# Fitting a nanobody to a SnoaL-like protein

The nanobody covers a surface of a SnoaL-like protein where helices, strands and loops meet. This patch mixes aromatic, aliphatic and charged side chains with exposed backbone.

Target sequence: MNPPGKQITNGFNGRLEKRFQAFFYDWMFGDEMSPEQVLETYFDPGFTAVIDWHSLSRAEFGSRIKRMRQEAVVQNQVFHQMMEDGDRLFSMHELSGVSLASGKPFETFAIAYFEFNDNRLLRGYLNSVTKGDARDRDIASQH

Starting nanobody sequence: QVQLQESGGGLVQAGGSLRLSCAASGNTSSLGMMGWYRQAPGKEREFVAAIRRIGETQYADSVKGRFTISRDNAKNTVYLQMNSLKPEDTAVYYCASIFGGYWGQGTQVTVSS

Predicted starting complex, target first:
Amino acid sequence: MNPPGKQITNGFNGRLEKRFQAFFYDWMFGDEMSPEQVLETYFDPGFTAVIDWHSLSRAEFGSRIKRMRQEAVVQNQVFHQMMEDGDRLFSMHELSGVSLASGKPFETFAIAYFEFNDNRLLRGYLNSVTKGDARDRDIASQH
Amino acid sequence: QVQLQESGGGLVQAGGSLRLSCAASGNTSSLGMMGWYRQAPGKEREFVAAIRRIGETQYADSVKGRFTISRDNAKNTVYLQMNSLKPEDTAVYYCASIFGGYWGQGTQVTVSS
Repeated sequence: MNPPGKQITNGFNGRLEKRFQAFFYDWMFGDEMSPEQVLETYFDPGFTAVIDWHSLSRAEFGSRIKRMRQEAVVQNQVFHQMMEDGDRLFSMHELSGVSLASGKPFETFAIAYFEFNDNRLLRGYLNSVTKGDARDRDIASQH
Repeated sequence: QVQLQESGGGLVQAGGSLRLSCAASGNTSSLGMMGWYRQAPGKEREFVAAIRRIGETQYADSVKGRFTISRDNAKNTVYLQMNSLKPEDTAVYYCASIFGGYWGQGTQVTVSS
């Protein structure tokens, strides 16, 4: 395991692109926000998501934000592609790190579509694939 | 630039305790989440514990309940209290600035049976 990780934004600088990057940073890497503060800062009160064919309420998604911090240390996050149009955002990104349950590395690749209300996430549609220990196959897909 | 210096390693009998320290120097304003990793001979480096600036901690399952990470932000120092040590805890322990990408040089911990 070489140096600990970082967020690589690859120069995607649109308004929503930067907002989503900031969300990921504060959630995964930032030192100043609790999971509850992350949810309040970045998510509309009416937020819902569909992740790998499962519908989630805002409260259910908030629990996943908290669980991710409890179950993993994310070390690297890369935005491979991002595109925005109006209040819509597409993101193709990956993250990697260490599962705390298995002690082993994991890697997750995700394709995601979001709708924003102003600068808060309103709807999410995500699919992801995770490589690693069998216990970790869904560790970051619940994002 | 940041430099990380570990100390507190040594030889201890199984069941014993050690306390590791990691002092950071240089441009420490960029320090964020700090952690400890370990590497036994012939094995890959593995995660042990981490602590955020706000005090939230995470531990590998293999050490949970036995090890405690803490930090003193005023001194730019991170600690690892290791209790109930086992021979399988024998390793070189490395301090890391997880998001800054800095490693210490490591300190040897040897637990005899």

All structures and binding effects here are computed, and none has been measured. Each candidate is made from, and compared with, the best design so far.

## Candidate 1

What does Arg52→Gln in the binder's CDR2 loop do?

Result: Predicted affinity falls. The mutation removes a positive charge, but neither this candidate nor the starting design is placed reliably on the target, so contacts cannot explain the loss.

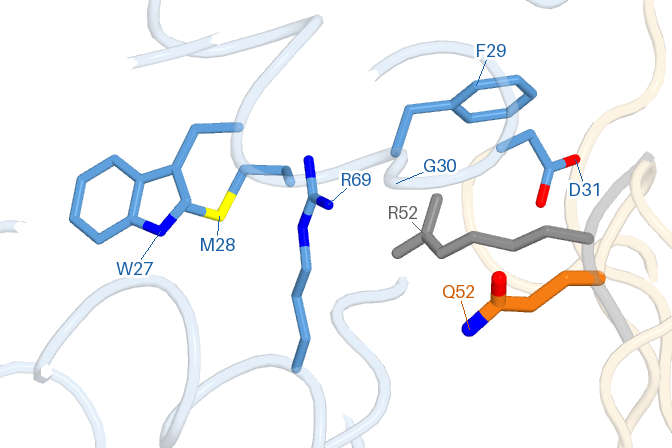
Arg52→Gln, with the old side chain in gray, the new one in orange, and target residues Trp27 to Asp31 and Arg69 in blue. Here and below, any dashes link polar atoms that lie close in one sampled model; a bond that most other predictions lack is treated as absent in the text.

## Candidate 2

How does the binder respond to Glu56→Asp in CDR2?

Result: The modelled interaction gets weaker, and Glu56 stays. Aspartate keeps the charge with less reach, though neither version docks clearly enough to show whether reach matters.

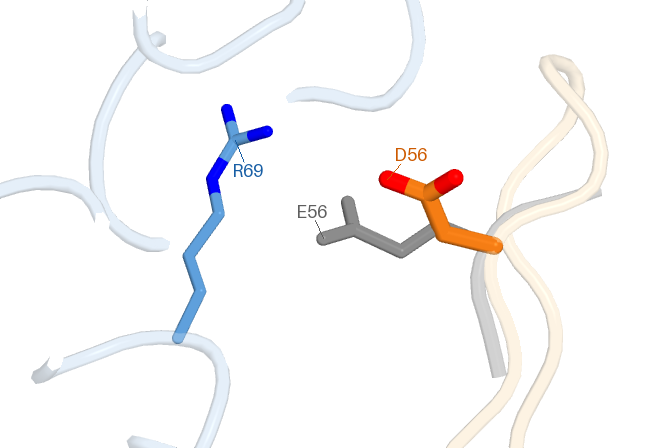
Glu56→Asp beside target Arg69.

## Candidate 3

What follows from Ile54→Leu in the binder's CDR2?

Result: The mutation is predicted to be harmful and is dropped. It moves the branch point of a hydrophobic side chain, but with both placements uncertain, the cause is unknown.

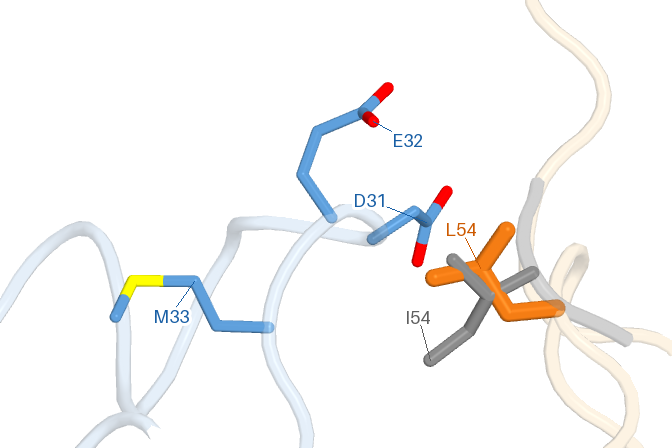
Ile54→Leu with target Asp31, Glu32 and Met33.

## Candidate 4

How does the binder fare with Arg52→Val?

Result: Predicted affinity falls, so arginine remains. A short hydrophobic group replaces a long charged one, and there is no trustworthy binding geometry to interpret.

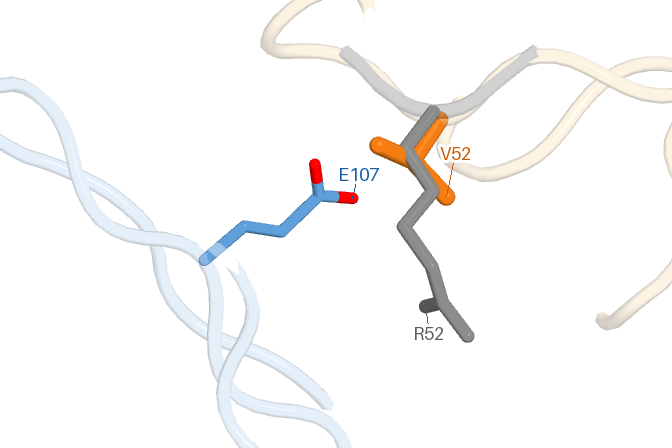
Arg52→Val near target Glu107, with the old binder superimposed on the new pose.

## Candidate 5

What is the effect of Gly32→Asp in the binder's CDR1?

Result: The modelled interaction weakens, and glycine is kept. Aspartate adds charge and restricts the backbone, but the docking is too uncertain to implicate either change.

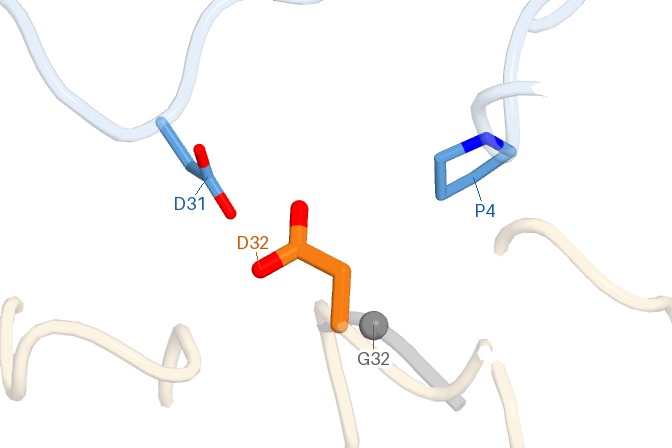
Gly32→Asp with target Pro4 and Asp31, the old binder overlaid on the new pose.

## Candidate 6

What happens when the binder carries Arg52→Ser?

Result: This mutation is predicted to be harmful, leaving the starting design in place. Small, polar serine gives no dependable pose, so the loss cannot be traced to a contact.

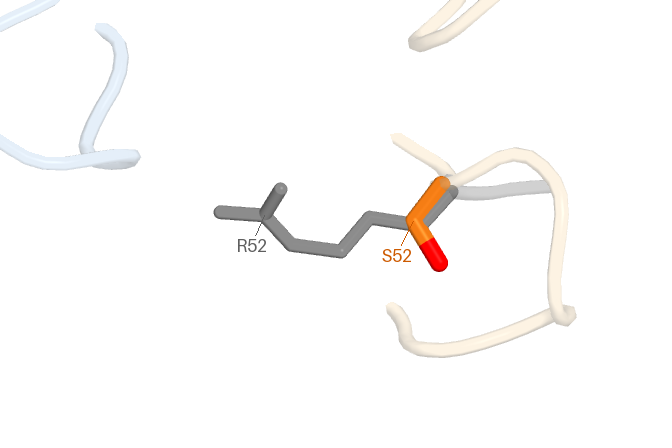
Arg52→Ser, with the old binder overlaid on the new pose and no target residue near enough to draw.

## Candidate 7

What does Leu31→Ile in the binder's CDR1 do?

Result: Predicted affinity rises sharply, making this the best design so far. The nanobody now takes a defined position, yet Ile31 has no consistent contact with the target. The benefit may be indirect: isoleucine branches next to the backbone and could favor a loop shape that suits binding.

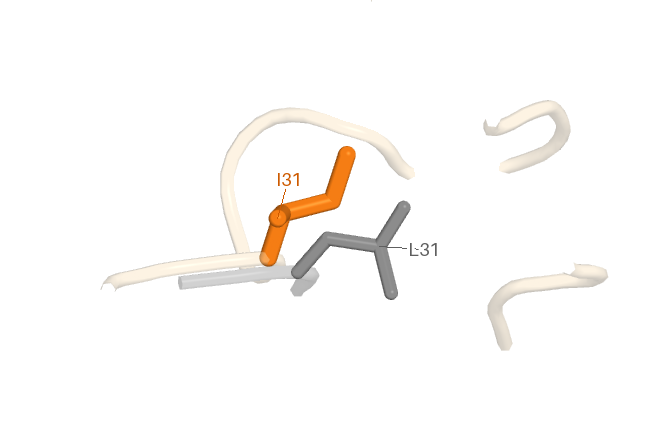
Leu31→Ile, with no target residue close enough to show.

## Candidate 8

With Ile31 in place, how does Arg53→Asn in CDR2 affect the binder?

Result: The modelled interaction gets much weaker, so Arg53 stays. Arginine forms salt bridges with target Asp31 and Glu32, and also rests against Asp31 and hydrogen-bonds with it, backbone to backbone. With short, neutral asparagine the placement becomes uncertain, suggesting that charge pairing anchors the binder.

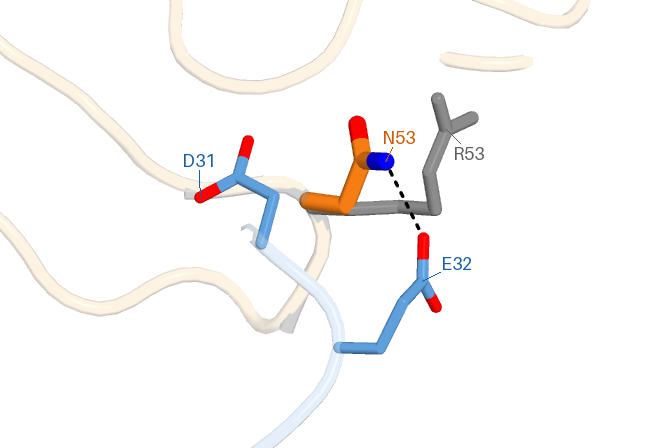
Arg53→Asn with target Asp31 and Glu32.

## Candidate 9

What comes of Gln58→Asn in the binder's CDR2?

Result: Predicted affinity falls, and glutamine is retained. Gln58 hydrogen-bonds to the backbone of target Arg69 and Ala72. Asparagine keeps the Arg69 bond and the packing against target Val73 and Leu100, but misses Ala72, probably because it is shorter. Binder Asp61 also loses its backbone bond to target Leu100 and its contact with Ala101, while binder Phe99 stops packing against target Tyr25.

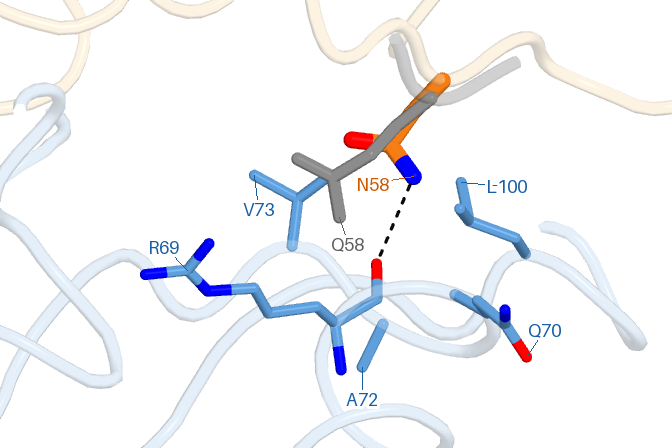
Gln58→Asn among target Arg69, Ala72, Val73 and Leu100.

## Candidate 10

How does Met33→Leu in the binder's CDR1 fare?

Result: The modelled interaction gets much stronger, and this becomes the best design so far. Methionine only grazes target Phe29, Asp31 and Val73, whereas Leu33 makes a backbone-to-backbone hydrogen bond with Phe29. Binder Glu56 also settles against target Arg69. The more compact leucine may let the two backbones approach each other.

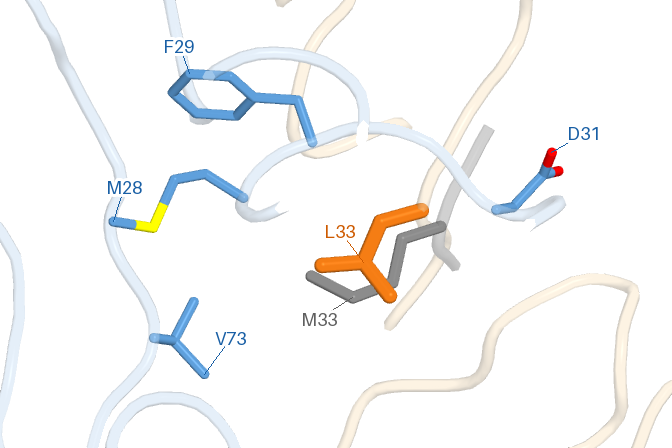
Met33→Leu with target Met28, Phe29, Asp31 and Val73.

## Candidate 11

In the binder carrying Ile31 and Leu33, what does Ile98→Glu in CDR3 do?

Result: It is predicted to be harmful and is not kept. The backbone of Ile98 hydrogen-bonds with that of target Gly5. Glutamate loses this bond and only skims target Pro4, Gly5 and Tyr25, although binder Ala96 gains contact with Pro4. A carboxylate probably fits poorly in these largely nonpolar surroundings.

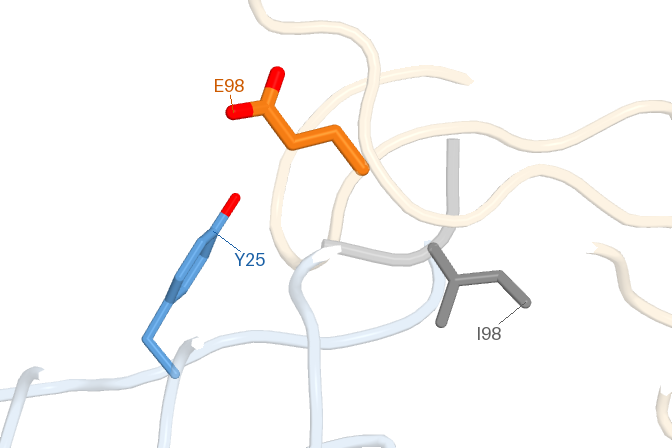
Ile98→Glu near target Tyr25, with the old binder superimposed on the new pose.

## Candidate 12

How does the binder respond to Ile54→Val?

Result: Predicted affinity falls, so isoleucine stays. Both residues share a backbone hydrogen bond with target Asp31, but isoleucine lies against Glu32, Met33 and Ser34, while valine retains only Glu32. The missing methyl group appears to cost more than a new contact between binder Glu56 and target Pro35 returns.

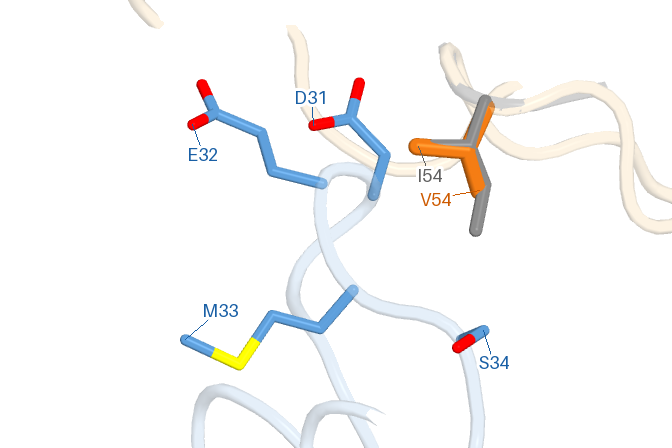
Ile54→Val along target Asp31 to Ser34.

## Candidate 13

What is the effect of Arg53→His in the binder?

Result: Predicted affinity falls steeply, and the mutation is discarded. Arginine's salt bridges and packing with target Asp31 and Glu32 give way to an ill-defined complex. Histidine is shorter and mostly uncharged at neutral pH, so, like asparagine, it probably cannot satisfy this acidic loop.

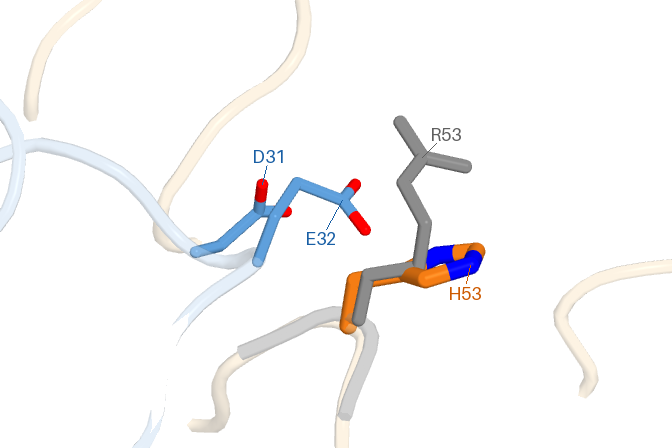
Arg53→His beside target Asp31 and Glu32.

## Candidate 14

What happens with Arg52→Tyr in the binder?

Result: The modelled interaction becomes far weaker, so Arg52 remains. Arginine hydrogen-bonds to the backbone of target Trp27, Met28 and Gly30, and sits against Asp31 and the similarly charged Arg69. Tyrosine removes that possible repulsion, yet no reliable pose survives. Arginine's ability to donate hydrogen bonds in several directions likely matters more.

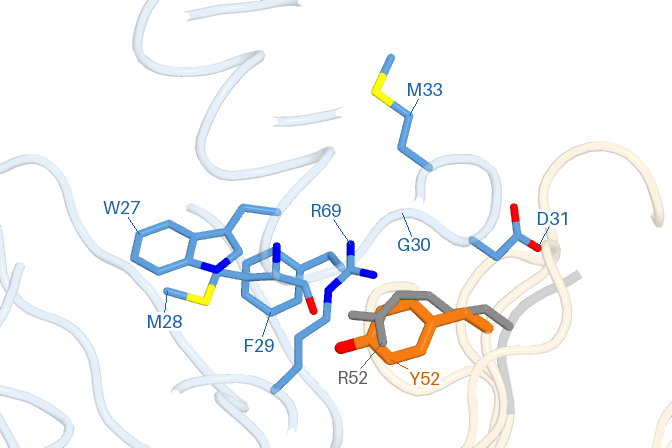
Arg52→Tyr overlaid on the earlier design's pose, with target Trp27 to Asp31, Met33 and Arg69.

## Candidate 15

What follows from Gly100→Phe in the binder's CDR3?

Result: The mutation is predicted to be helpful and is kept. Glycine merely brushes target Gly5, while phenylalanine rests against Tyr25. Binder Leu33 and Ile98 gain packing with target Phe29, and binder Phe99 gains a backbone hydrogen bond to target Gln7, though binder Gln58 loses its packing with target Val73. The new ring plausibly extends a hydrophobic cluster around the target's aromatic residues.

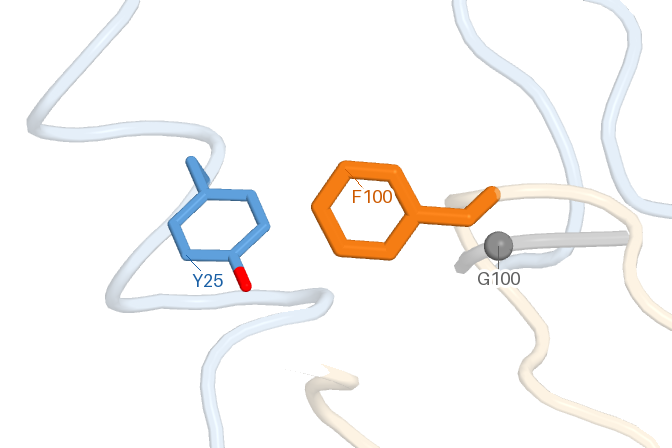
Gly100→Phe beside target Tyr25.

## The resulting design

The overall best design carries Leu31→Ile + Met33→Leu + Gly100→Phe. Its predicted affinity is far above that of the starting nanobody, and its interface is modelled with confidence.

Final sequence: QVQLQESGGGLVQAGGSLRLSCAASGNTSSIGLMGWYRQAPGKEREFVAAIRRIGETQYADSVKGRFTISRDNAKNTVYLQMNSLKPEDTAVYYCASIFFGYWGQGTQVTVSS

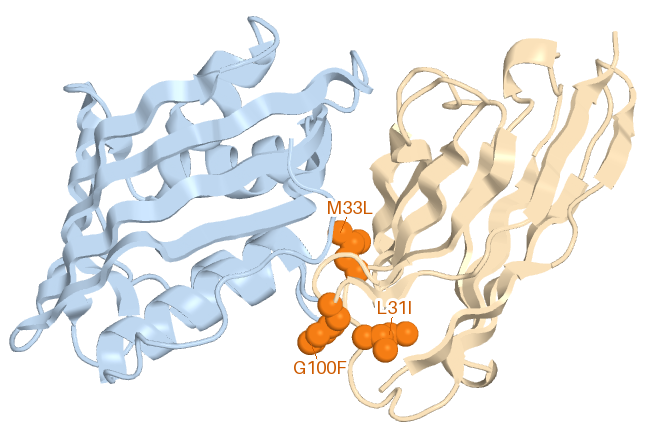
The final complex, with the target in pale blue, the binder in pale orange and the mutated side chains as orange spheres.

## What this target wants

At the target's acidic loop, the predictions favor long, positive binder side chains: Arg53 pairs with target Asp31 and Glu32, framework Arg71 pairs with Asp31, and Arg52 bonds to the nearby backbone. They also favor reach elsewhere in CDR2, with Ile54 spanning target Glu32 to Ser34, Glu56 forming a salt bridge with target Arg69, and Gln58 bonding to the backbone of target Arg69 and Ala72.

Around target Tyr25 and Phe29, the predictions prefer hydrophobic partners, namely binder Leu33, Ile98, Phe99 and Phe100, while Ile31 seems to help indirectly. Framework aromatics widen the interface: binder Tyr37 and Trp103 meet target Pro4, and binder Phe47 covers target Val73, Val98 and Leu100.

In the binder, the predictions argue against replacing Arg52 or Arg53, shortening the side chains at 54, 56 or 58, and placing an acid at 98. Leucine at 54 and aspartate at 32 are also disfavored, though both are tested only in a binder without a settled pose.